Editing a minibinder against Rothia RNA polymerase subunit beta

The target was a sequence from the beta subunit of Rothia DNA-directed RNA polymerase, possibly a single domain of it. Its site was mostly helical, with nonpolar side chains flanked by charged ones.

Target sequence: MSERERAETAQTQPEQQTQPEAQNQPEVGSQPGGLTPVERRILEVERRRFKHQGSKEKAIIAAGFTPIAYYQRLNVMLDDERVRAAAPQIIDVLRARRDTD

Starting minibinder, 64 residues: MSKEEKFLKLVVKKIKKEGIKNLDEALEEVREDNKNDEIYEAFKLLMLKGKDKIIEEIEELLKQ

A model of the two together, with the target as the first chain:
């Protein structure tokens, strides 16, 4: 009886020892769109419309910021061409408001 | 008087009265003490221009 290739086939498909070449993971804190998680959270707040600024303040705090830290980061983001490339409409509107006295 | 100028004068008043050394604390306290849409909008507009500009304007007002 000569069926001895049965004992070998199971332990040689090594998808289980998975090669580490899949290291370009999108969740490793870098964003292929050029936005960090912090920047994305800020822009998500800016995309919303608020009837009252107190409601915006609550959204800012819920996103993990003090109001000062939020707007300091947003100010830096306004002059960052990487950020503008990822969200041009929002950045262009905010730049226009900044430049109006 | 613009809403930005009104906000800055409140900050200067708080700095003079309480001797606050930390600008961020003064800005936050004025915003917290005067929770209304005008103050929040003034704060936003000033912060969009940048903190260096805010410091410059506060220093000019403190010379008065």
């Amino acid at each position: 009886m000569s069926e001895r290739e049965r004992a070998e086939t199971a332990q040689t498909q090594p998808e289980q020892q998975t090669q580490p070449e899949a290291q370009n993971q999108p969740e490793v804190g870098s964003q292929p769109g050029g936005l960090t998680p912090v920047e994305r959270r800020i822009l998500e707040v800016e995309r919303r419309r608020f009837k009252h600024q107190g409601s915006k303040e609550k959204a800012i705090i819920a996103a993990g910021f003090t109001p000062i830290a939020y707007y300091q980061r947003l100010n830096v983001m306004l002059d960052d061409e990487r950020v503008r490339a990822a969200a041009p409409q929002i950045i262009d509107v905010l730049r226009a408001r900044r430049d109006t006295d | 008087m613009s809403k930005e100028e009104k906000f800055l004068k409140l900050v200067v008043k708080k700095i003079k009265k309480e001797g606050i050394k930390n600008l961020d604390e003064a800005l936050e306290e004025v915003r917290e003490d005067n929770k209304n849409d005008e103050i929040y909008e003034a704060f936003k507009l000033l912060m969009l221009k940048g903190k260096d500009k805010i410091i410059e304007e506060i220093e000019e007002l403190l010379k008065q």

Structures and outcomes alike were computed, not measured. At the start, binder helices 2 and 3 made most of the contacts, lying across the target's Pro67, Ile68 and Tyr71 and reaching its Glu57 and Asp101. Each design was made from the best so far, the incumbent, and compared with it.

1. The first design combined F43K and K44Y in helix 3. Binder Phe43 had rested on target Pro67, Ile68 and Tyr71, and binder Lys44 on that same tyrosine. In the prediction, the pair appeared to compromise binding severely and was dropped. No reliable pose emerged. Putting a charge on a nonpolar patch was a plausible cause, though the edits were not separated.

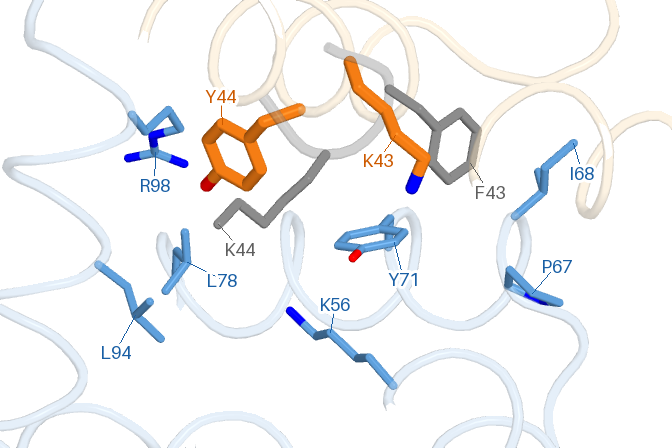
F43K and K44Y near target Pro67, Ile68 and Tyr71, with old side chains gray, new ones orange and target residues blue. Each close-up shows one of several predicted models, with close polar atoms joined by dashes; a bond that most other predictions lack is treated as absent in the text.

2. E60K reversed a charge in helix 4, where the glutamate had no lasting contact with the target. Its predicted effect was to leave binding about as it was, so the incumbent stayed. The lysine found no partner either, which probably explained the indifference.

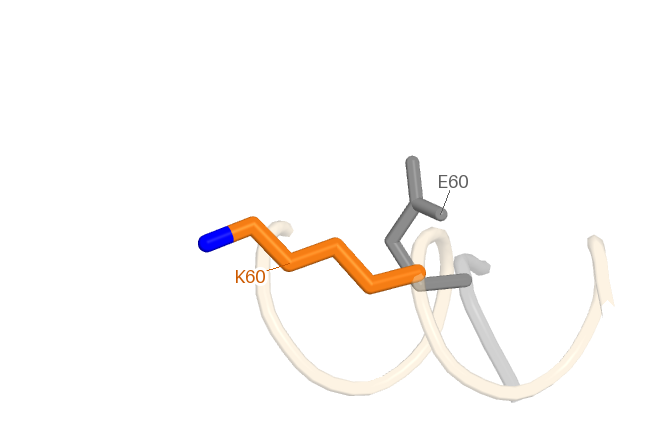
E60K, with no target residue near enough to draw.

3. F43H changed only the ring that lay on target Pro67, Ile68 and Tyr71. The model said it greatly weakened the interface, and it was discarded. The binder could no longer be placed with confidence. Histidine is aromatic but smaller and more polar, suggesting that a ring alone did not satisfy this patch.

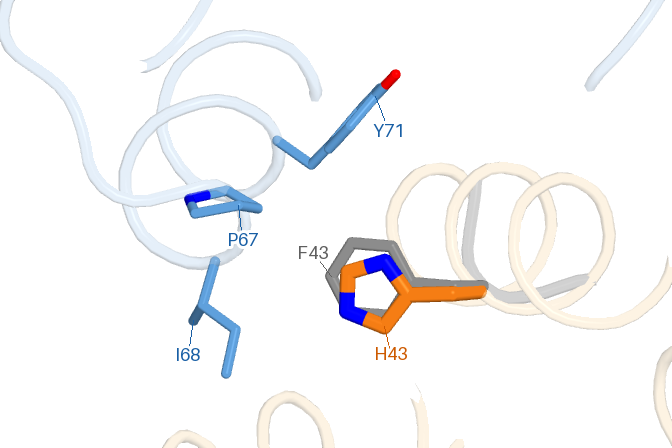
F43H laid onto the incumbent's pose, beside target Pro67, Ile68 and Tyr71.

4. K49L replaced a helix 3 lysine that had formed a salt bridge with target Asp101. The edit was predicted to render the binder far less potent than the incumbent and was not kept. No dependable complex was found. Leucine cannot pair with a carboxylate, so the starting design may have relied on that attraction.

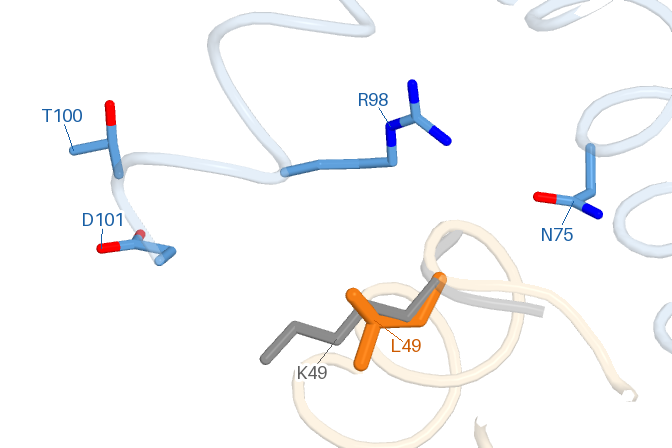
K49L beside target Asn75, Arg98, Thr100 and Asp101.

5. E28L and F43V came together. Binder Glu28, in helix 2, had only grazed target Ile68, while binder Phe43 covered the nonpolar patch. As a result of the pair, predicted affinity fell steeply, and the incumbent stood. The pose was unresolved. Valine may have been too short to fill the ring's place, although the leucine could also have contributed.

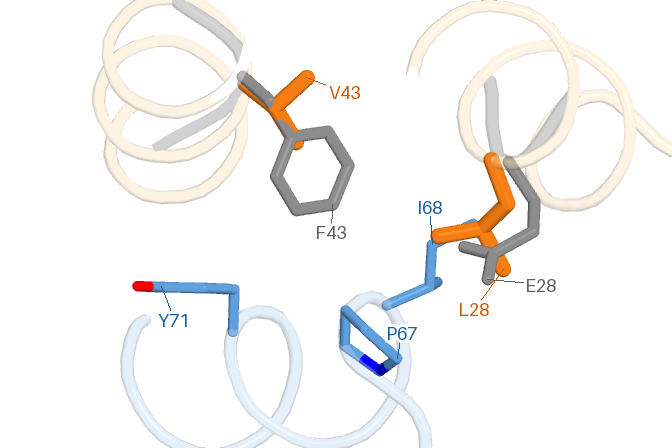
E28L and F43V laid onto the incumbent's pose, with target Pro67, Ile68 and Tyr71.

6. Next came K6R in helix 1 and I55Q in helix 4, at positions with no persistent target contact. The result was a tighter predicted binder, and it became the incumbent. Neither new side chain engaged the target steadily, so the contacts did not explain the gain, and neither edit could be credited alone.

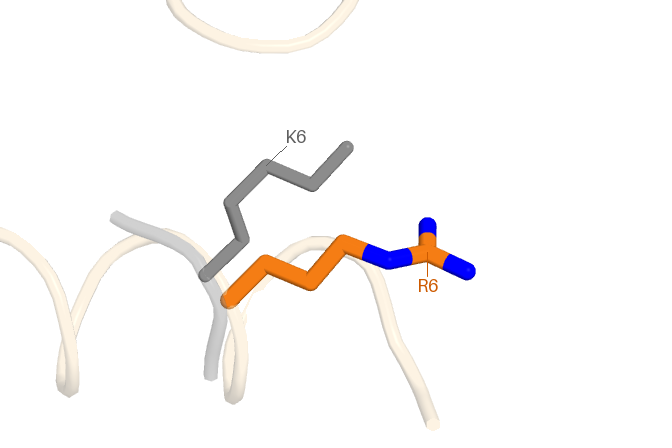
K6R, with no target residue within drawing range.

7. D24T in helix 2 was paired with K44Y. Binder Asp24 had leaned on target Ile68; binder Lys44 touched target Tyr71 and, in this incumbent, sat near the target's positive Lys56 and Arg97. The pair appeared to compromise modelled binding and was set aside. Binder Thr24 kept its predecessor's contact, while binder Tyr44 hydrogen-bonded to target Glu46 and Arg97 and packed against Tyr71 and Arg97. Binder Leu48 also reached Arg97, but binder Phe43 lost target Pro67. The new bonds perhaps failed to repay a shift in packing.

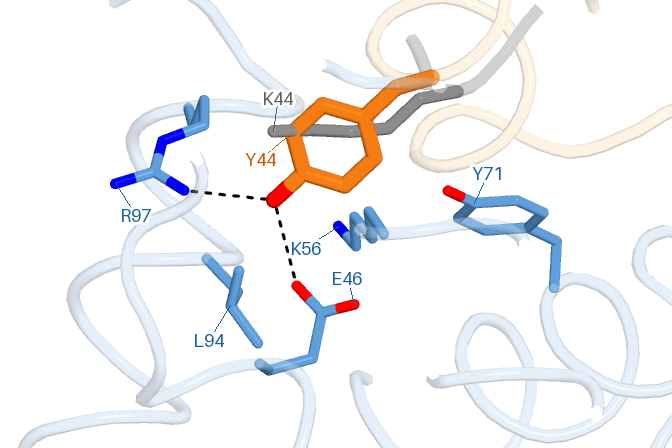
K44Y among target Glu46, Lys56, Tyr71 and Arg97.

8. D24I and E41Q replaced the aspartate beside target Ile68 and a helix 3 glutamate salt-bridged to target Arg97. What they did to computed binding was weaken it sharply, and both were dropped. No trustworthy pose remained. Neutralizing the partner of Arg97 may have hurt, but so may losing binder Asp24, which the previous design had also replaced.

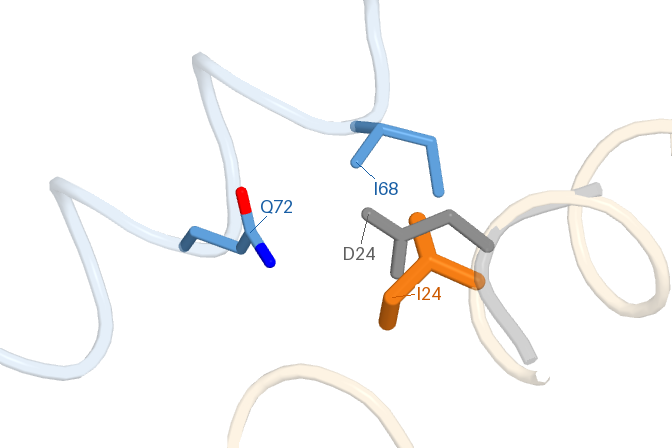
D24I beside target Ile68 and Gln72.

9. E4S removed a helix 1 glutamate that had sat close to the similarly negative target Asp101. The model said this strengthened the interface, and the edit was carried forward. Binder Ser4 hydrogen-bonded to Asp101 through both backbone and side chain, and binder Leu45 gained packing on target Arg97. The likely benefit was exchanging repulsion for a small hydrogen-bond donor.

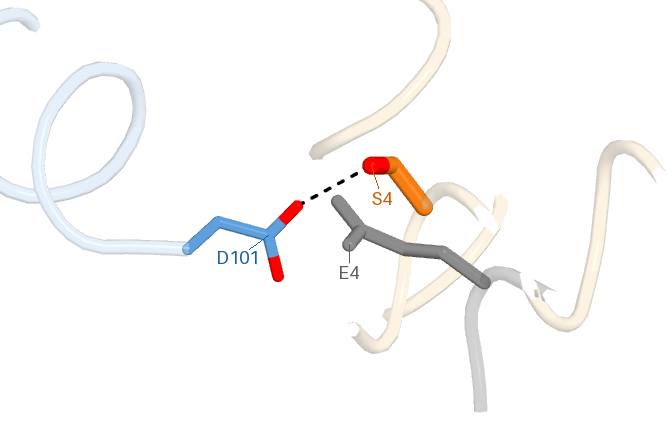
E4S beside target Asp101.

10. S2N and S4Y altered two binder serines at target Asp101: Ser2, in the opening loop, had packed against it, and Ser4 had hydrogen-bonded to it. The pair was expected to make the binder much less potent, so both serines stayed. The model could not settle on a pose. Tyrosine may have been too bulky for this close approach, though the asparagine's share was unknown.

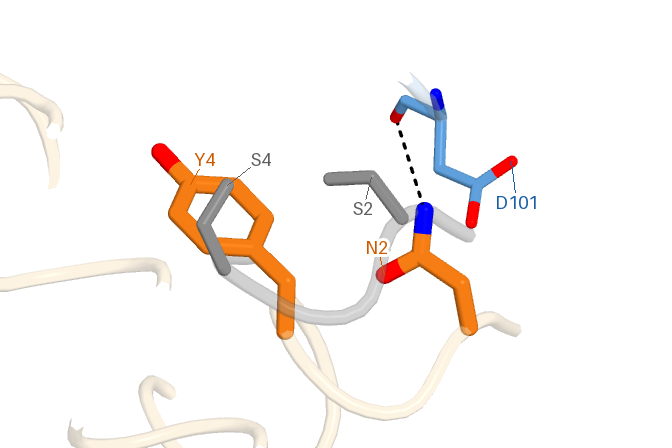
S2N and S4Y beside target Asp101.

11. I58V shortened a helix 4 residue that had no steady hold on the target. Predicted affinity roughly held, and the incumbent remained. The valine likewise made no lasting contact. Hydrogen bonds from binder Asp37 to target His52 and from binder Tyr40 to target Glu57 disappeared, suggesting that neither was essential.

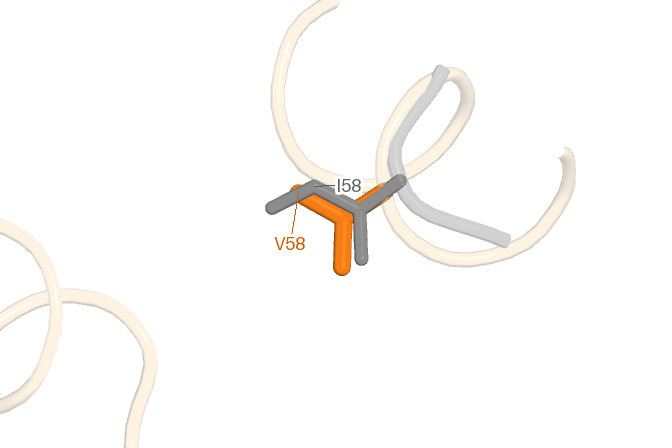
I58V, with no target residue close enough to show.

12. K44E reversed the charge of the lysine lying on target Tyr71 near target Lys56 and Arg97. The resulting binder was predicted to be tighter and took over as incumbent. Binder Glu44 formed salt bridges with both positive residues, kept its packing, and hydrogen-bonded to target Gln53 and Tyr71. Elsewhere, binder Ser2, Leu27 and Asp37 gained contacts with target Asp101, Ile68 and His52, respectively. Turning repulsion into attraction probably outweighed the nearness of target Glu46; the uncharged tyrosine tried earlier could not have made these bridges.

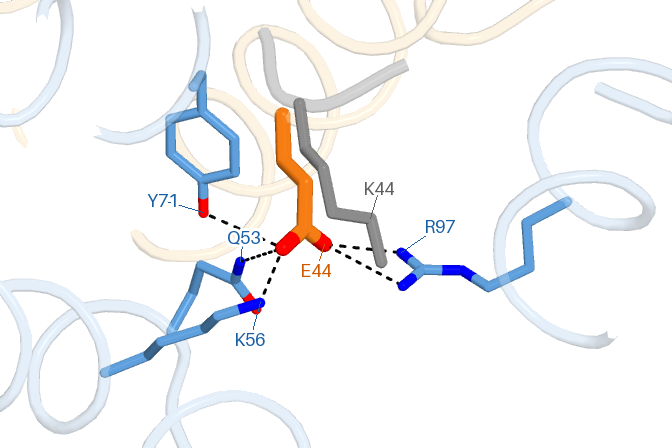
K44E among target Gln53, Lys56, Tyr71 and Arg97.

13. E28Q accompanied Y40W. Binder Glu28 had by now settled against target Ile68, and binder Tyr40, in helix 3, lay over target Gln53, Gly54 and Glu57. In the calculation, the pair appeared to boost binding, and both edits were kept. Binder Trp40 rested on Gln53 and Glu57, while binder Gln28 merely brushed Ile68. Binder Asp37 and Glu44 lost some contacts around target Gln53 and Gly54. The broader ring may have suited this surface, but the contacts offered no clear explanation, and neither edit was tested alone.

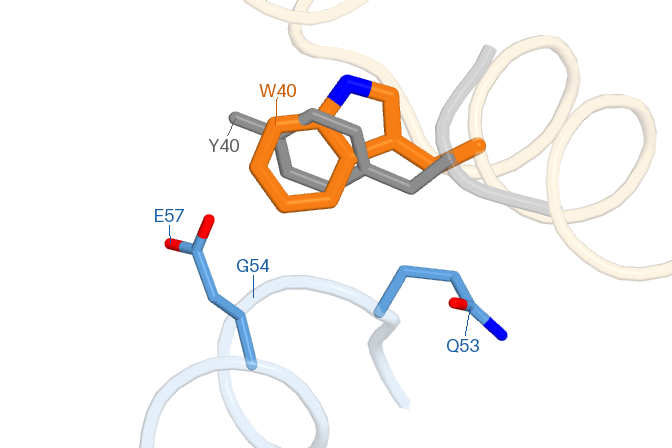
Y40W beside target Gln53, Gly54 and Glu57.

14. L45F enlarged a helix 3 leucine that had nestled against target Arg97 and Asp101. Its modelled effect was to weaken binding greatly, so the leucine stayed. Binder Phe45 touched target Thr100 and Asp101. Despite gains elsewhere, binder Ser2 lost its packing on Asp101, and binder Lys3 and Ser4 lost their backbone hydrogen bonds to it. The ring probably displaced the target's tail from the start of helix 1.

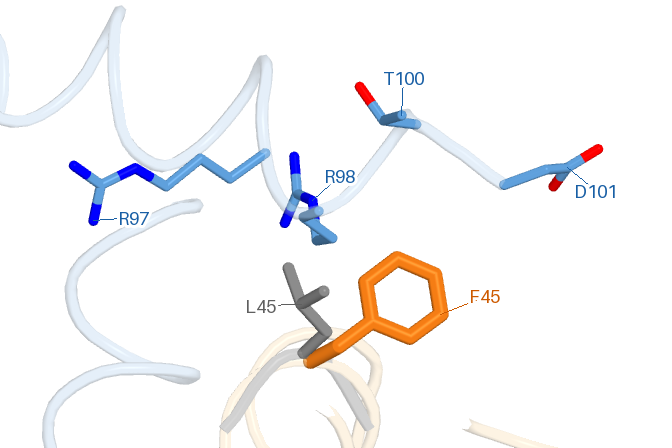
L45F beside target Arg97, Arg98, Thr100 and Asp101.

15. F43Y added a hydroxyl to the ring that now lay on target Ile68 and Tyr71. The model said the interface weakened, and the edit was rejected. Binder Tyr43 retained only the Tyr71 contact. As with histidine, a polar group seemed ill suited to this patch.

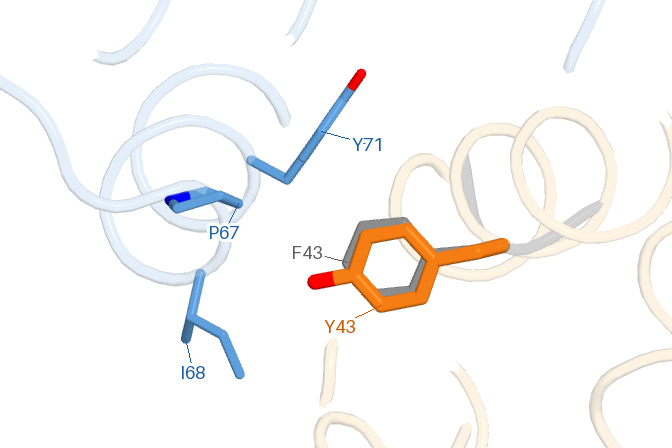
F43Y beside target Pro67, Ile68 and Tyr71.

16. F43M exchanged the same ring, on target Ile68 and Tyr71, for a flexible nonpolar chain. This left the binder about equally potent in the prediction, and phenylalanine was retained. Binder Met43 packed against Ile68 alone. Together with the other variants here, this suggested that nonpolar character and reach mattered more than aromaticity.

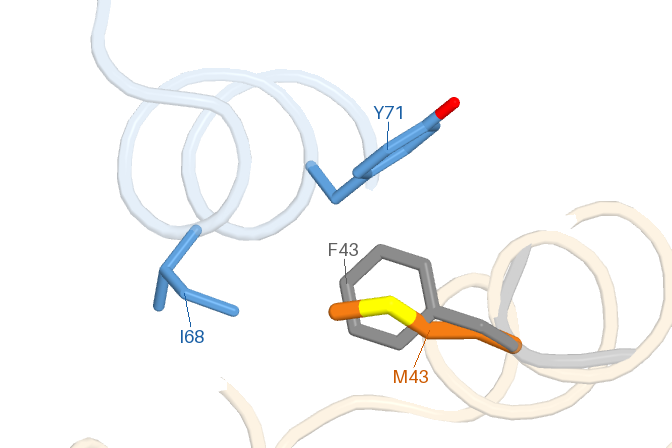
F43M beside target Ile68 and Tyr71.

The best overall was design 13, carrying E4S, K6R, E28Q, Y40W, K44E and I55Q. It was predicted to bind far better than the start, with a confidently modelled interface.

Final sequence: MSKSERFLKLVVKKIKKEGIKNLDEALQEVREDNKNDEIWEAFELLMLKGKDKIQEEIEELLKQ

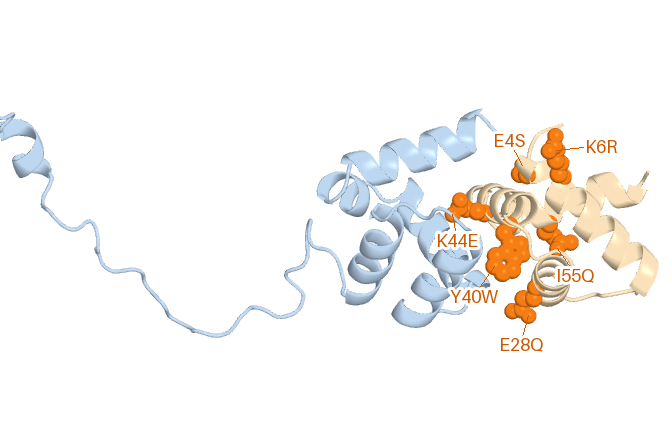
The whole final complex, with the target pale blue, the binder pale orange and side chains that differ from the start as orange spheres.

The predictions favored an interface carried by binder helix 3. Position 43 needed a sizeable nonpolar side chain, phenylalanine or methionine, against target Ile68, while binder Met47 covered target Tyr71 and binder Leu48 met target Leu74, Leu78 and Arg98. Position 44 did best as glutamate, facing target Lys56 and Arg97. Tryptophan at 40 was favored together with glutamine at 28, and binder Arg31 paired with target Glu57. Around target Asp101, the preference was for a small hydrogen-bond donor at binder position 4 and leucine at 45.

On the binder, the predictions argued against polar side chains at 43, phenylalanine at 45, a negative charge at 4, a positive one at 44, and exchanging Lys49 for leucine. Valine at 43, tyrosine at 4 and replacement of Asp24 or Glu41 also looked risky, though that evidence came only from paired edits.